The target was Plasmodium Mediator of RNA polymerase II transcription subunit 31.

Target sequence: MENKTTDEINEEENKKLLILHKNFKESSFENRLRFECELEFVQSLSNIEYIKYLYENKYFDDKKFLNYLKYLNYWRSKPYIFYIHFPICLYVLEILNDNKVHEYFRNSTSFNNFIYYLKLHWLYFSYQT

Starting minibinder: MSEELDEILEEYVAKLEAQAKKLGTPERTFNLYLAIVKVNHKQAKHQLLASGFSDEEKKEKMRELMENQLQWQPAFVKTAKIVRQ

Structure prediction before any mutation:
Amino acid sequence: MENKTTDEINEEENKKLLILHKNFKESSFENRLRFECELEFVQSLSNIEYIKYLYENKYFDDKKFLNYLKYLNYWRSKPYIFYIHFPICLYVLEILNDNKVHEYFRNSTSFNNFIYYLKLHWLYFSYQT
Amino acid sequence: MSEELDEILEEYVAKLEAQAKKLGTPERTFNLYLAIVKVNHKQAKHQLLASGFSDEEKKEKMRELMENQLQWQPAFVKTAKIVRQ
């Protein structure tokens, strides 16, 4: 049977990715807490107020923060992507991982345009859902 | 009711500060996490105030959210150390 249900595929891939994170030397309980924490963090990128906070406090210029966002890219792939309730957060995650976007956001006008597009996307998304 | 929900946040900010100190958390790592907690609190407060829940139910749900944030903090701090915060 090559065509597993989406739920079955998600569970298998989720277990593999949780095991991959064993480098953290953590218990199963601690691993679950990290999973939940990172899910909340990734989804917080859908919050425009949080994005503004990150920009205003120079987190987009902070290599340690950018490395954390790079690490979180695994939420963009199966099975982790199926836990995401606000897909716009994955778009934001993708944009923030682009080296050119770092240079682009040096200009407040360009950042405000990005915020404007996020607002429009939220309006369109909430209308569809 | 809004003030009571804000008082719950203040209570948990103190708990998050204490735990961050125990964990040896760098200031920027703590501030990054605290900002998430505050954003989540603000969003939850808005939803609760618009809800039909009783005042006691609103406070209980906010405390549950804040307790989860406190419980997750050690995982956040550990990850920050591993991925070169």
């Amino acid at each position: 049977m090559e065509n597993k249900t989406t739920d079955e595929i998600n569970e298998e891939e989720n277990k593999k990715l949780l095991i991959l994170h064993k480098n953290f030397k953590e218990s199963s309980f601690e691993n679950r807490l990290r999973f939940e924490c990172e899910l909340e963090f990734v989804q917080s990128l859908s919050n425009i107020e949080y994005i503004k906070y990150l920009y205003e406090n120079k987190y987009f210029d902070d290599k340690k923060f950018l490395n954390y966002l790079k690490y979180l890219n695994y939420w963009r792939s199966k099975p982790y992507i199926f836990y995401i309730h606000f897909p716009i957060c994955l778009y934001v995650l993708e944009i923030l991982n682009d080296n050119k976007v770092h240079e682009y956001f040096r200009n407040s006008t360009s950042f405000n345009n990005f915020i404007y597009y996020l607002k429009l996307h939220w309006l369109y998304f909430s209308y569809q859902t | 009711m809004s003030e009571e929900l804000d008082e719950i946040l203040e209570e948990y900010v103190a708990k998050l500060e204490a735990q961050a100190k125990k964990l040896g958390t760098p200031e920027r790592t703590f501030n990054l996490y605290l900002a998430i907690v505050k954003v989540n609190h603000k969003q939850a407060k808005h939803q609760l105030l618009a809800s039909g829940f009783s005042d006691e139910e609103k406070k209980e749900k906010m405390r549950e959210l804040m307790e989860n944030q406190l419980q997750w903090q050690p995982a956040f701090v550990k990850t920050a150390k591993i991925v070169r915060q």

All structures and outcomes here were computed predictions, and none was measured at the bench.

The first mutant was N31H, in helix 2 of the binder, where Asn31 hydrogen-bonded through its backbone to target Tyr53. Predicted affinity fell sharply, and the starting design remained the parent. The mutant could not be placed reliably on the target. Histidine can make the same backbone bond, so that contact did not explain the loss.

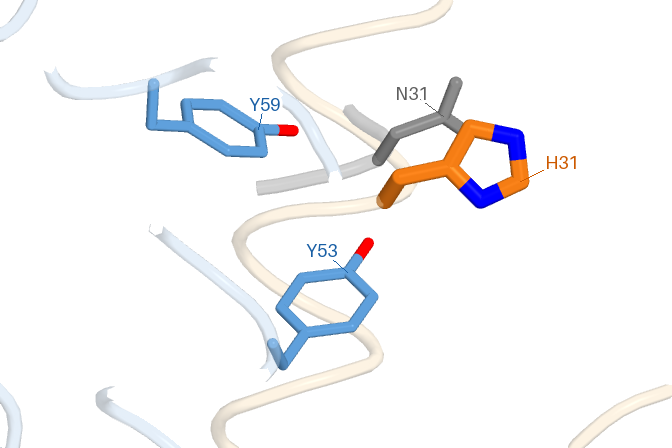
N31H beside target Tyr53 and Tyr59, with the old side chain in gray, the new one in orange and target residues in blue. These views use one predicted model apiece and draw its polar contacts as dashes; some don't hold up in repeat predictions, and the text doesn't count them.

K42M+F76D changed both contact helices. Lys42 in helix 2 had formed a salt bridge with target Glu49, while Phe76 in helix 3 lay against target Cys37, Phe41 and Tyr68. The pair badly underperformed in silico and gave no trustworthy complex. Losing the charge pair or putting a carboxylate on a largely nonpolar patch could each have been responsible.

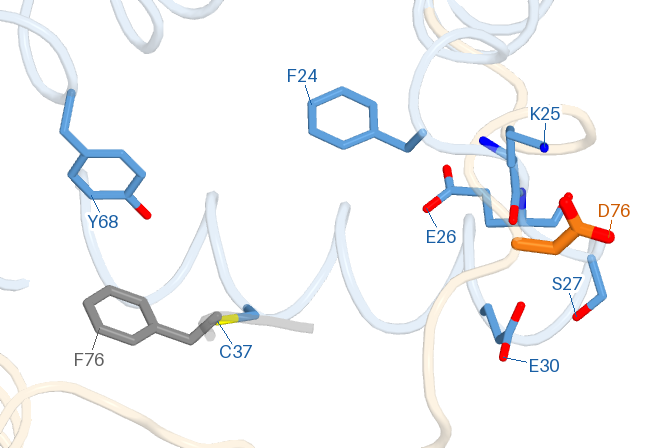
F76D laid onto the parent's pose, with target Phe24, Lys25, Glu26, Glu30, Cys37 and Tyr68.

K78V replaced a helix 3 lysine that hydrogen-bonded to the backbone of target Lys25. This was predicted to impair binding severely, and no clear binding mode emerged. Valine has neither lysine's reach nor its amine, and it is a poorer helix former, any of which may have mattered.

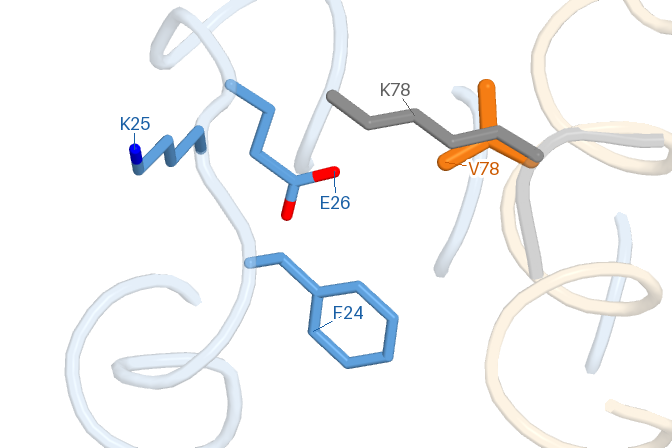
K78V near target Phe24, Lys25 and Glu26.

A75S added a hydroxyl to a helix 3 alanine nestled against target Leu33 and Arg34. The modelled interface deteriorated. Ser75 only grazed those two residues and target Cys37, which suggested that this spot suited a plain methyl group better than a polar one.

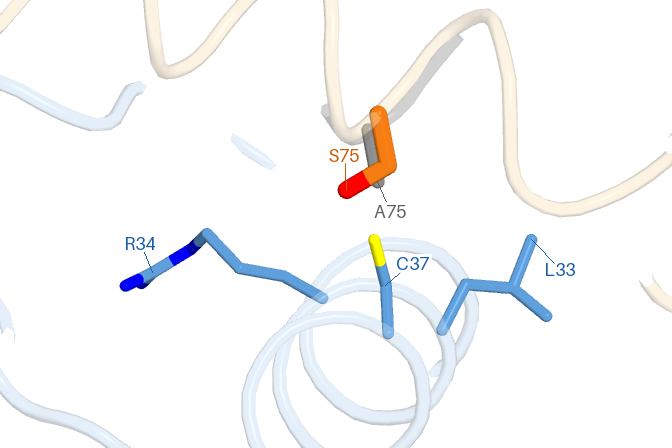
A75S with target Leu33, Arg34 and Cys37.

I36Y+F76V altered two residues that shared target Phe41: Ile36 in helix 2 also touched target Tyr50, and Phe76 also touched target Cys37 and Tyr68. Predicted affinity dropped steeply, leaving no dependable structure to inspect. The tyrosine hydroxyl may have been hard to accommodate, or the branched valine may have suited helix 3 poorly, but the effects could not be separated.

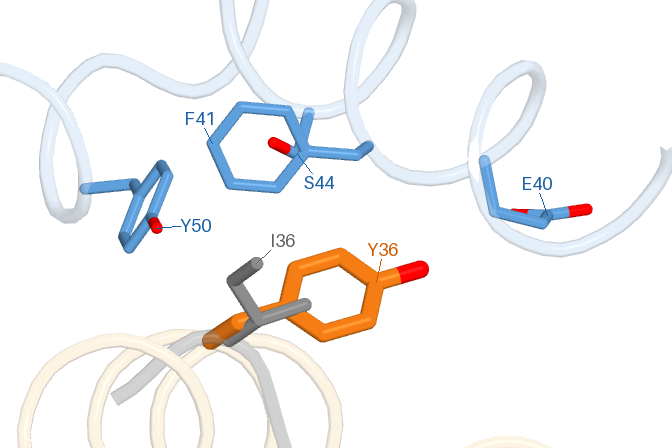
I36Y among target Glu40, Phe41, Ser44 and Tyr50.

In K42F+K78L, hydrophobic residues replaced the lysines that bonded to target Glu49 and to the backbone of target Lys25. The combination was expected to reduce affinity greatly, and the binder's position became uncertain. Neither new side chain can make those polar bonds. Leucine favors helices, so the result was compatible with K78V having suffered from the missing amine, although K42F clouded the comparison.

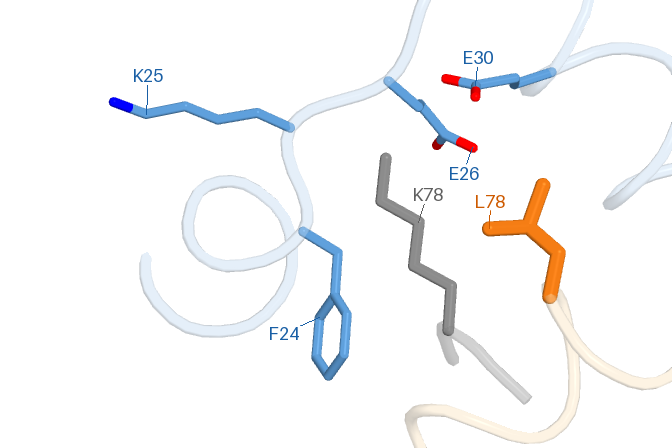
K78L alongside target Phe24, Lys25, Glu26 and Glu30.

Next came L32Y+F76V. Leu32 in helix 2 rested on target Tyr59 and Phe65, with a backbone hydrogen bond to target Tyr50, and Phe76 covered the patch around target Cys37. This mutant fell far below the parent in silico, with no convincing docked arrangement. It shared F76V with an earlier poor performer, which made the valine a suspect, but each also carried a new tyrosine.

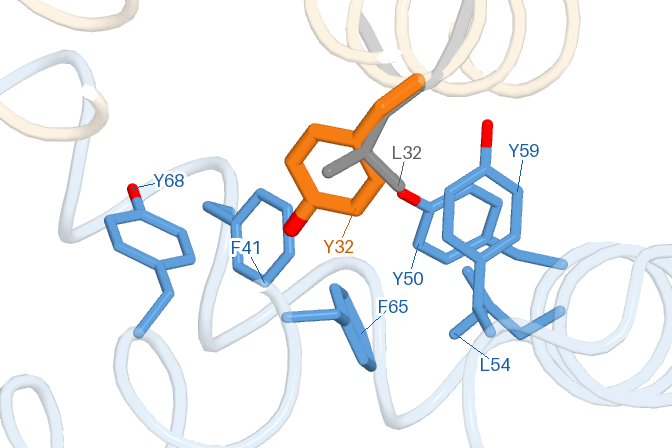
L32Y laid onto the parent's pose, among target Phe41, Tyr50, Leu54, Tyr59, Phe65 and Tyr68.

K42R+Q71V exchanged the lysine paired with target Glu49 and a helix 3 glutamine that leaned on target Leu33. The modelled interface deteriorated markedly. Yet Arg42 kept the salt bridge and Val71 still met target Leu33, so the contacts offered no explanation.

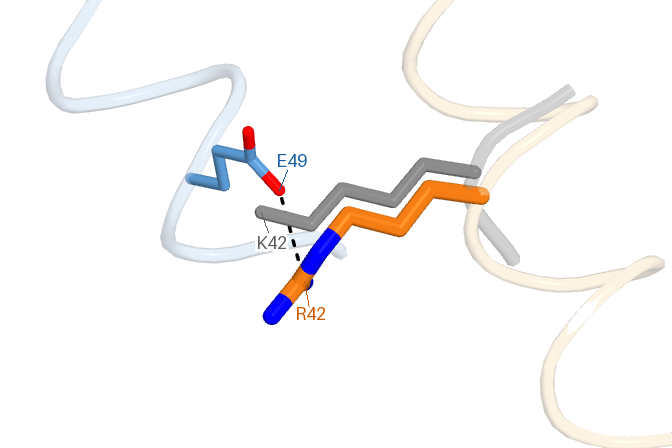
K42R opposite target Glu49.

I36F+F76N put a ring on helix 2 and removed one from helix 3. Ile36 had contacted target Phe41 and Tyr50, and Phe76 had contacted target Cys37, Phe41 and Tyr68. Predicted affinity rose, and this mutant became the parent. Phe36 kept both of isoleucine's partners and added target Glu40 and Ser44. Asn76 only brushed target Cys37 and Tyr68, and binder Gln71 lost touch with target Leu33. The broader packing of Phe36 plausibly outweighed these losses, though neither mutation was tested alone.

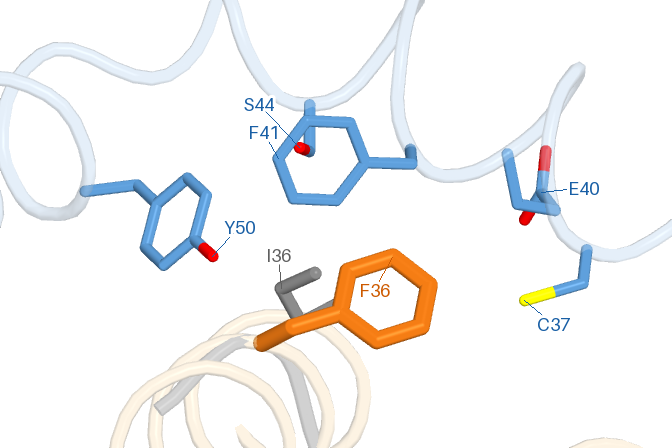
I36F with target Cys37, Glu40, Phe41, Ser44 and Tyr50.

R84S shortened an arginine at the end of helix 3 that sat against target Lys64, with the two positive charges close together. The mutation was predicted to improve binding and was carried forward. Ser84 still touched that lysine, so the likely benefit was relief of charge repulsion without giving up the contact.

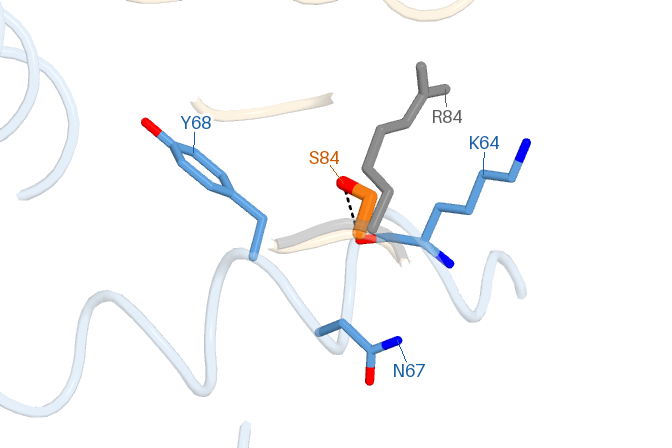
R84S next to target Lys64, Asn67 and Tyr68.

W72M removed a helix 3 tryptophan that spanned target Leu33, Glu36, Cys37 and Glu40 and hydrogen-bonded to that same Glu36. The mutant underperformed in silico by a wide margin. Met72 kept three of the partners but lost target Leu33 and the hydrogen bond. Elsewhere, binder Gln69 gained a bond to target Glu40, while binder Lys78 lost its bond to target Lys25. A flexible thioether probably could not replace the indole's broad face and NH donor.

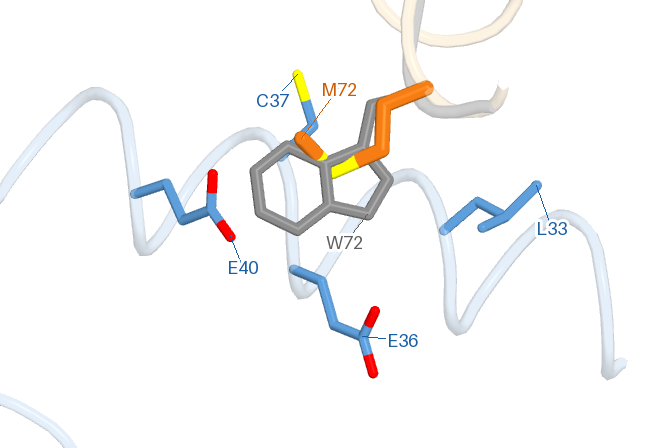
W72M against target Leu33, Glu36, Cys37 and Glu40.

A75L+Q85S enlarged the alanine facing target Leu33 and Arg34 and shortened the binder's terminal glutamine, which only skimmed target Asn67. Predicted affinity plunged, and the complex could not be modelled with confidence. Crowding by leucine seemed the likelier cause. Together with A75S, this pointed to a site for something both small and nonpolar, though Q85S could have contributed.

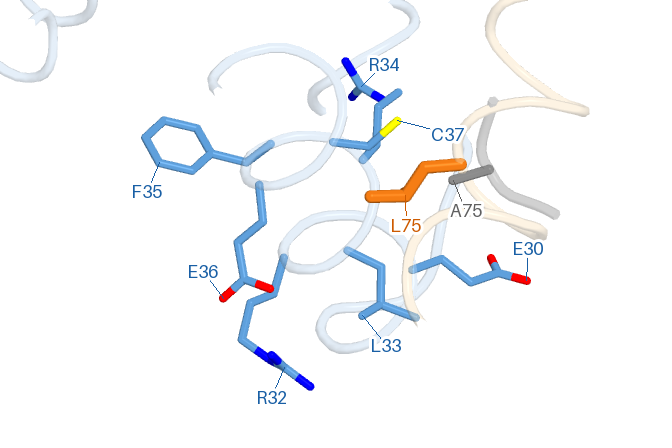
A75L beside the target stretch that includes Glu30, Leu33, Arg34 and Cys37.

R28E+S84D introduced two acids. Arg28 in helix 2 had formed a salt bridge with target Asp62, bonded to the backbone of target Asn57 and lain against target Tyr59, while Ser84 touched target Lys64. The pair was predicted to impair binding heavily and yielded no reliable placement. Repulsion between Glu28 and target Asp62 was a reasonable guess, and any attraction between Asp84 and target Lys64 apparently did not compensate.

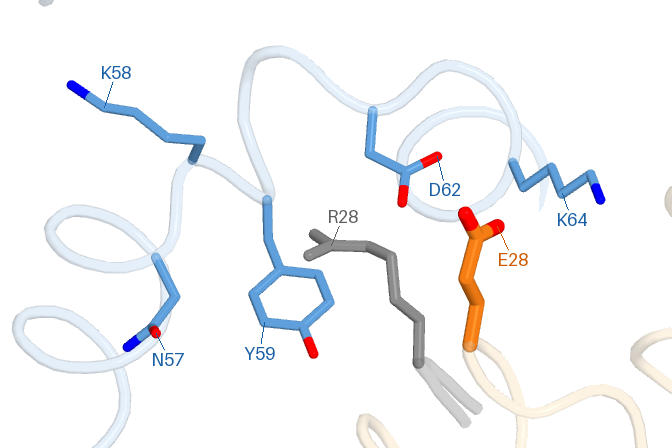
R28E near target Asn57, Lys58, Tyr59, Asp62 and Lys64.

L32F+F36L swapped two residues a turn apart on helix 2. Leu32 had rested on target Tyr59 and Phe65, and Phe36 on target Glu40, Phe41, Ser44 and Tyr50. Predicted affinity was essentially unchanged, so the parent stayed. Phe32 added target Phe41 and Tyr68, whereas Leu36 gave up target Glu40 and Ser44. Binder Asn40 and Asn76 picked up hydrogen bonds to target Glu40 and Tyr68, respectively. Gains at one position may have offset losses at the other.

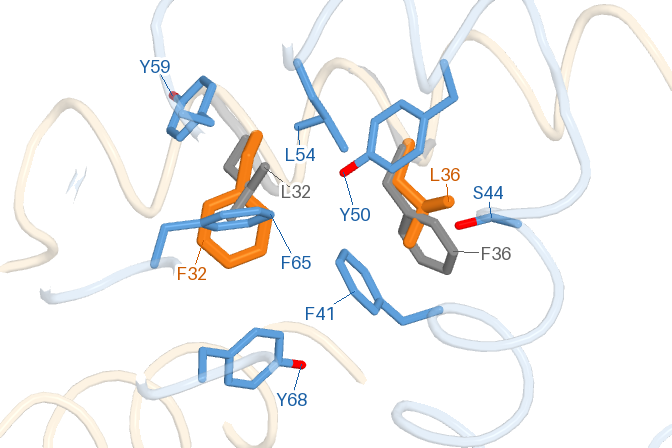
L32F+F36L among target Phe41, Ser44, Tyr50, Leu54, Tyr59, Phe65 and Tyr68.

K42N+V83L changed the lysine paired with target Glu49 and a helix 3 valine touching target Leu20, Tyr68 and Tyr71. The modelled interface deteriorated severely. Asn42 made no lasting contact, Leu83 kept only the two tyrosines, and binder Leu32 lost its backbone bond to target Tyr50. The missing salt bridge may have contributed, but Lys42 was never mutated alone, and the Arg42 mutant had fared poorly with the bridge intact.

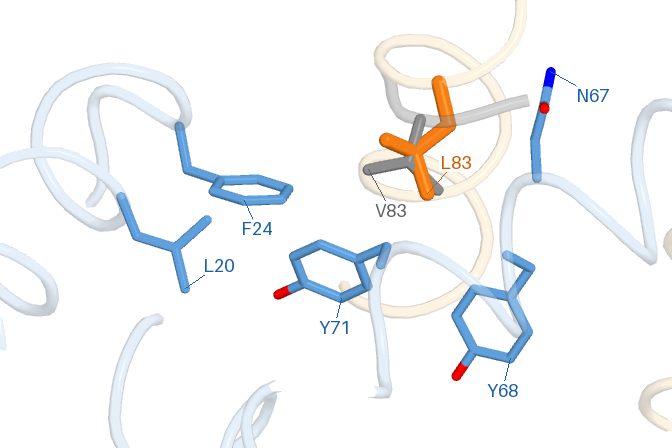
V83L with target Leu20, Phe24, Asn67, Tyr68 and Tyr71.

Q69F+A80Y placed aromatics at two helix 3 positions that had made no consistent contact with the target. It outperformed the parent in silico and took its place. Tyr80 settled against target Lys64, Phe65 and Tyr68 and hydrogen-bonded to the backbone of that Phe65, while Phe69 only just reached target Glu40. Binder Arg28 and Asn40 gained bonds to the target's Lys58 backbone and Ser44, respectively, although binder Lys78 lost its bond to target Lys25 and binder Thr79 left target Tyr68. Tyr80 looked like the larger contributor because it covered more surface, but the pairing left that unproven.

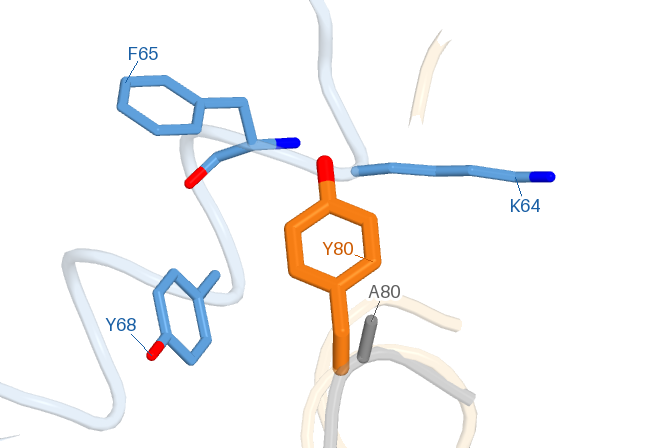
A80Y facing target Lys64, Phe65 and Tyr68.

F69Y+Y80M revisited both sites, with Phe69 lightly touching target Glu40 and Tyr80 engaging target Lys64, Phe65 and Tyr68. The mutant roughly matched the parent in silico and was not kept. Tyr69 now packed against and hydrogen-bonded to target Glu40. Met80 held on to target Lys64 and Tyr68 but lost target Phe65, and several other contacts shifted. Either the gain at 69 balanced the loss at 80, or a large nonpolar residue at 80 was enough.

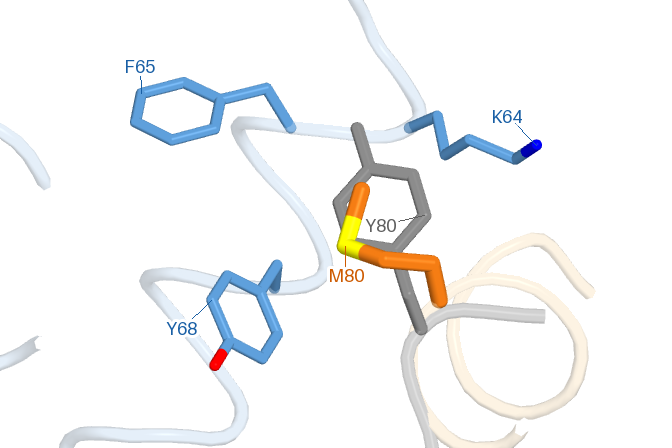
Y80M beside target Lys64, Phe65 and Tyr68.

N31L+S84T changed Asn31, whose backbone bonded to target Tyr53, and Ser84, which touched target Lys64 and bonded through its backbone to target Asn67. Predicted affinity held about level, and the parent was retained. Leu31 preserved the backbone bond. Thr84 contacted target Lys64 and Tyr68, but it and binder Gln85 no longer bonded to target Asn67, while binder Lys78 regained its bond to target Lys25. Asparagine thus seemed dispensable at 31 here, so the N31H result may have reflected histidine itself or the earlier parent.

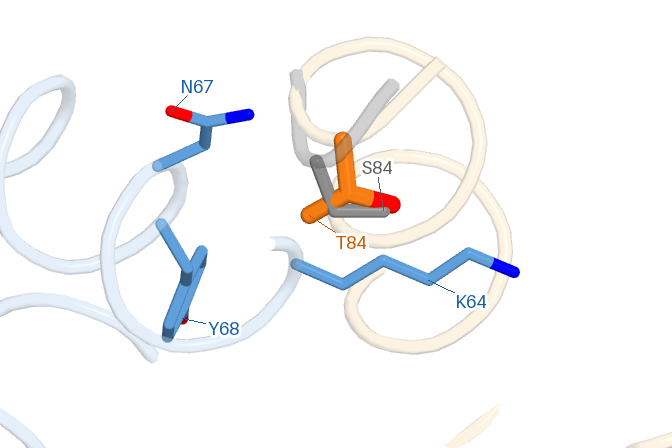
S84T near target Lys64, Asn67 and Tyr68.

The best design overall carried I36F+Q69F+F76N+A80Y+R84S. It far outperformed the starting design in silico, and its interface was predicted with confidence.

Final sequence: MSEELDEILEEYVAKLEAQAKKLGTPERTFNLYLAFVKVNHKQAKHQLLASGFSDEEKKEKMRELMENFLQWQPANVKTYKIVSQ

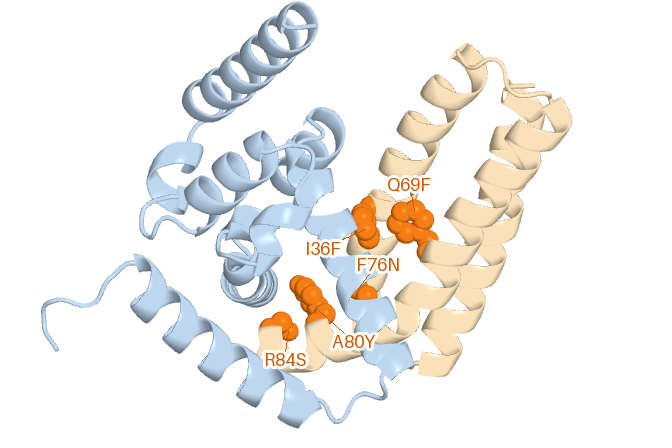
The whole final complex, with the target in pale blue, the binder in pale orange and side chains that differ from the start as orange spheres.

Taken together, the predictions favored two helices with a hydrophobic center and polar contacts around it. On helix 2, binder positions 32 and 36 suited large nonpolar residues against target Phe41, Tyr50, Tyr59 and Phe65, with one leucine and one phenylalanine serving about equally in either order. Binder Ala35 and Val39 completed the packing around target Tyr50. At the flanks, binder Arg28 and Lys42 paired with target Asp62 and Glu49, and every mutant that changed either fared much worse, though always alongside a second mutation.

On helix 3, the clearest preferences came from single mutations: tryptophan at 72 over target Leu33 to Glu40, alanine at 75, lysine at 78 reaching the target backbone at Phe24 or Lys25, and a small neutral residue at 84 beside target Lys64. Bulky residues at 69 and 80 were favored as a pair, asparagine was accepted at 76 alongside Phe36, and binder Thr79, Ile82 and Val83 covered target Phe24.

The predictions argued against histidine at 31, methionine at 72, serine at 75, aliphatic residues at 78 and arginine at 84. With less certainty, since these came only in pairs, they also disfavored acids at 28, 76 or 84, tyrosine at 32 or 36, leucine at 75 and valine at 76.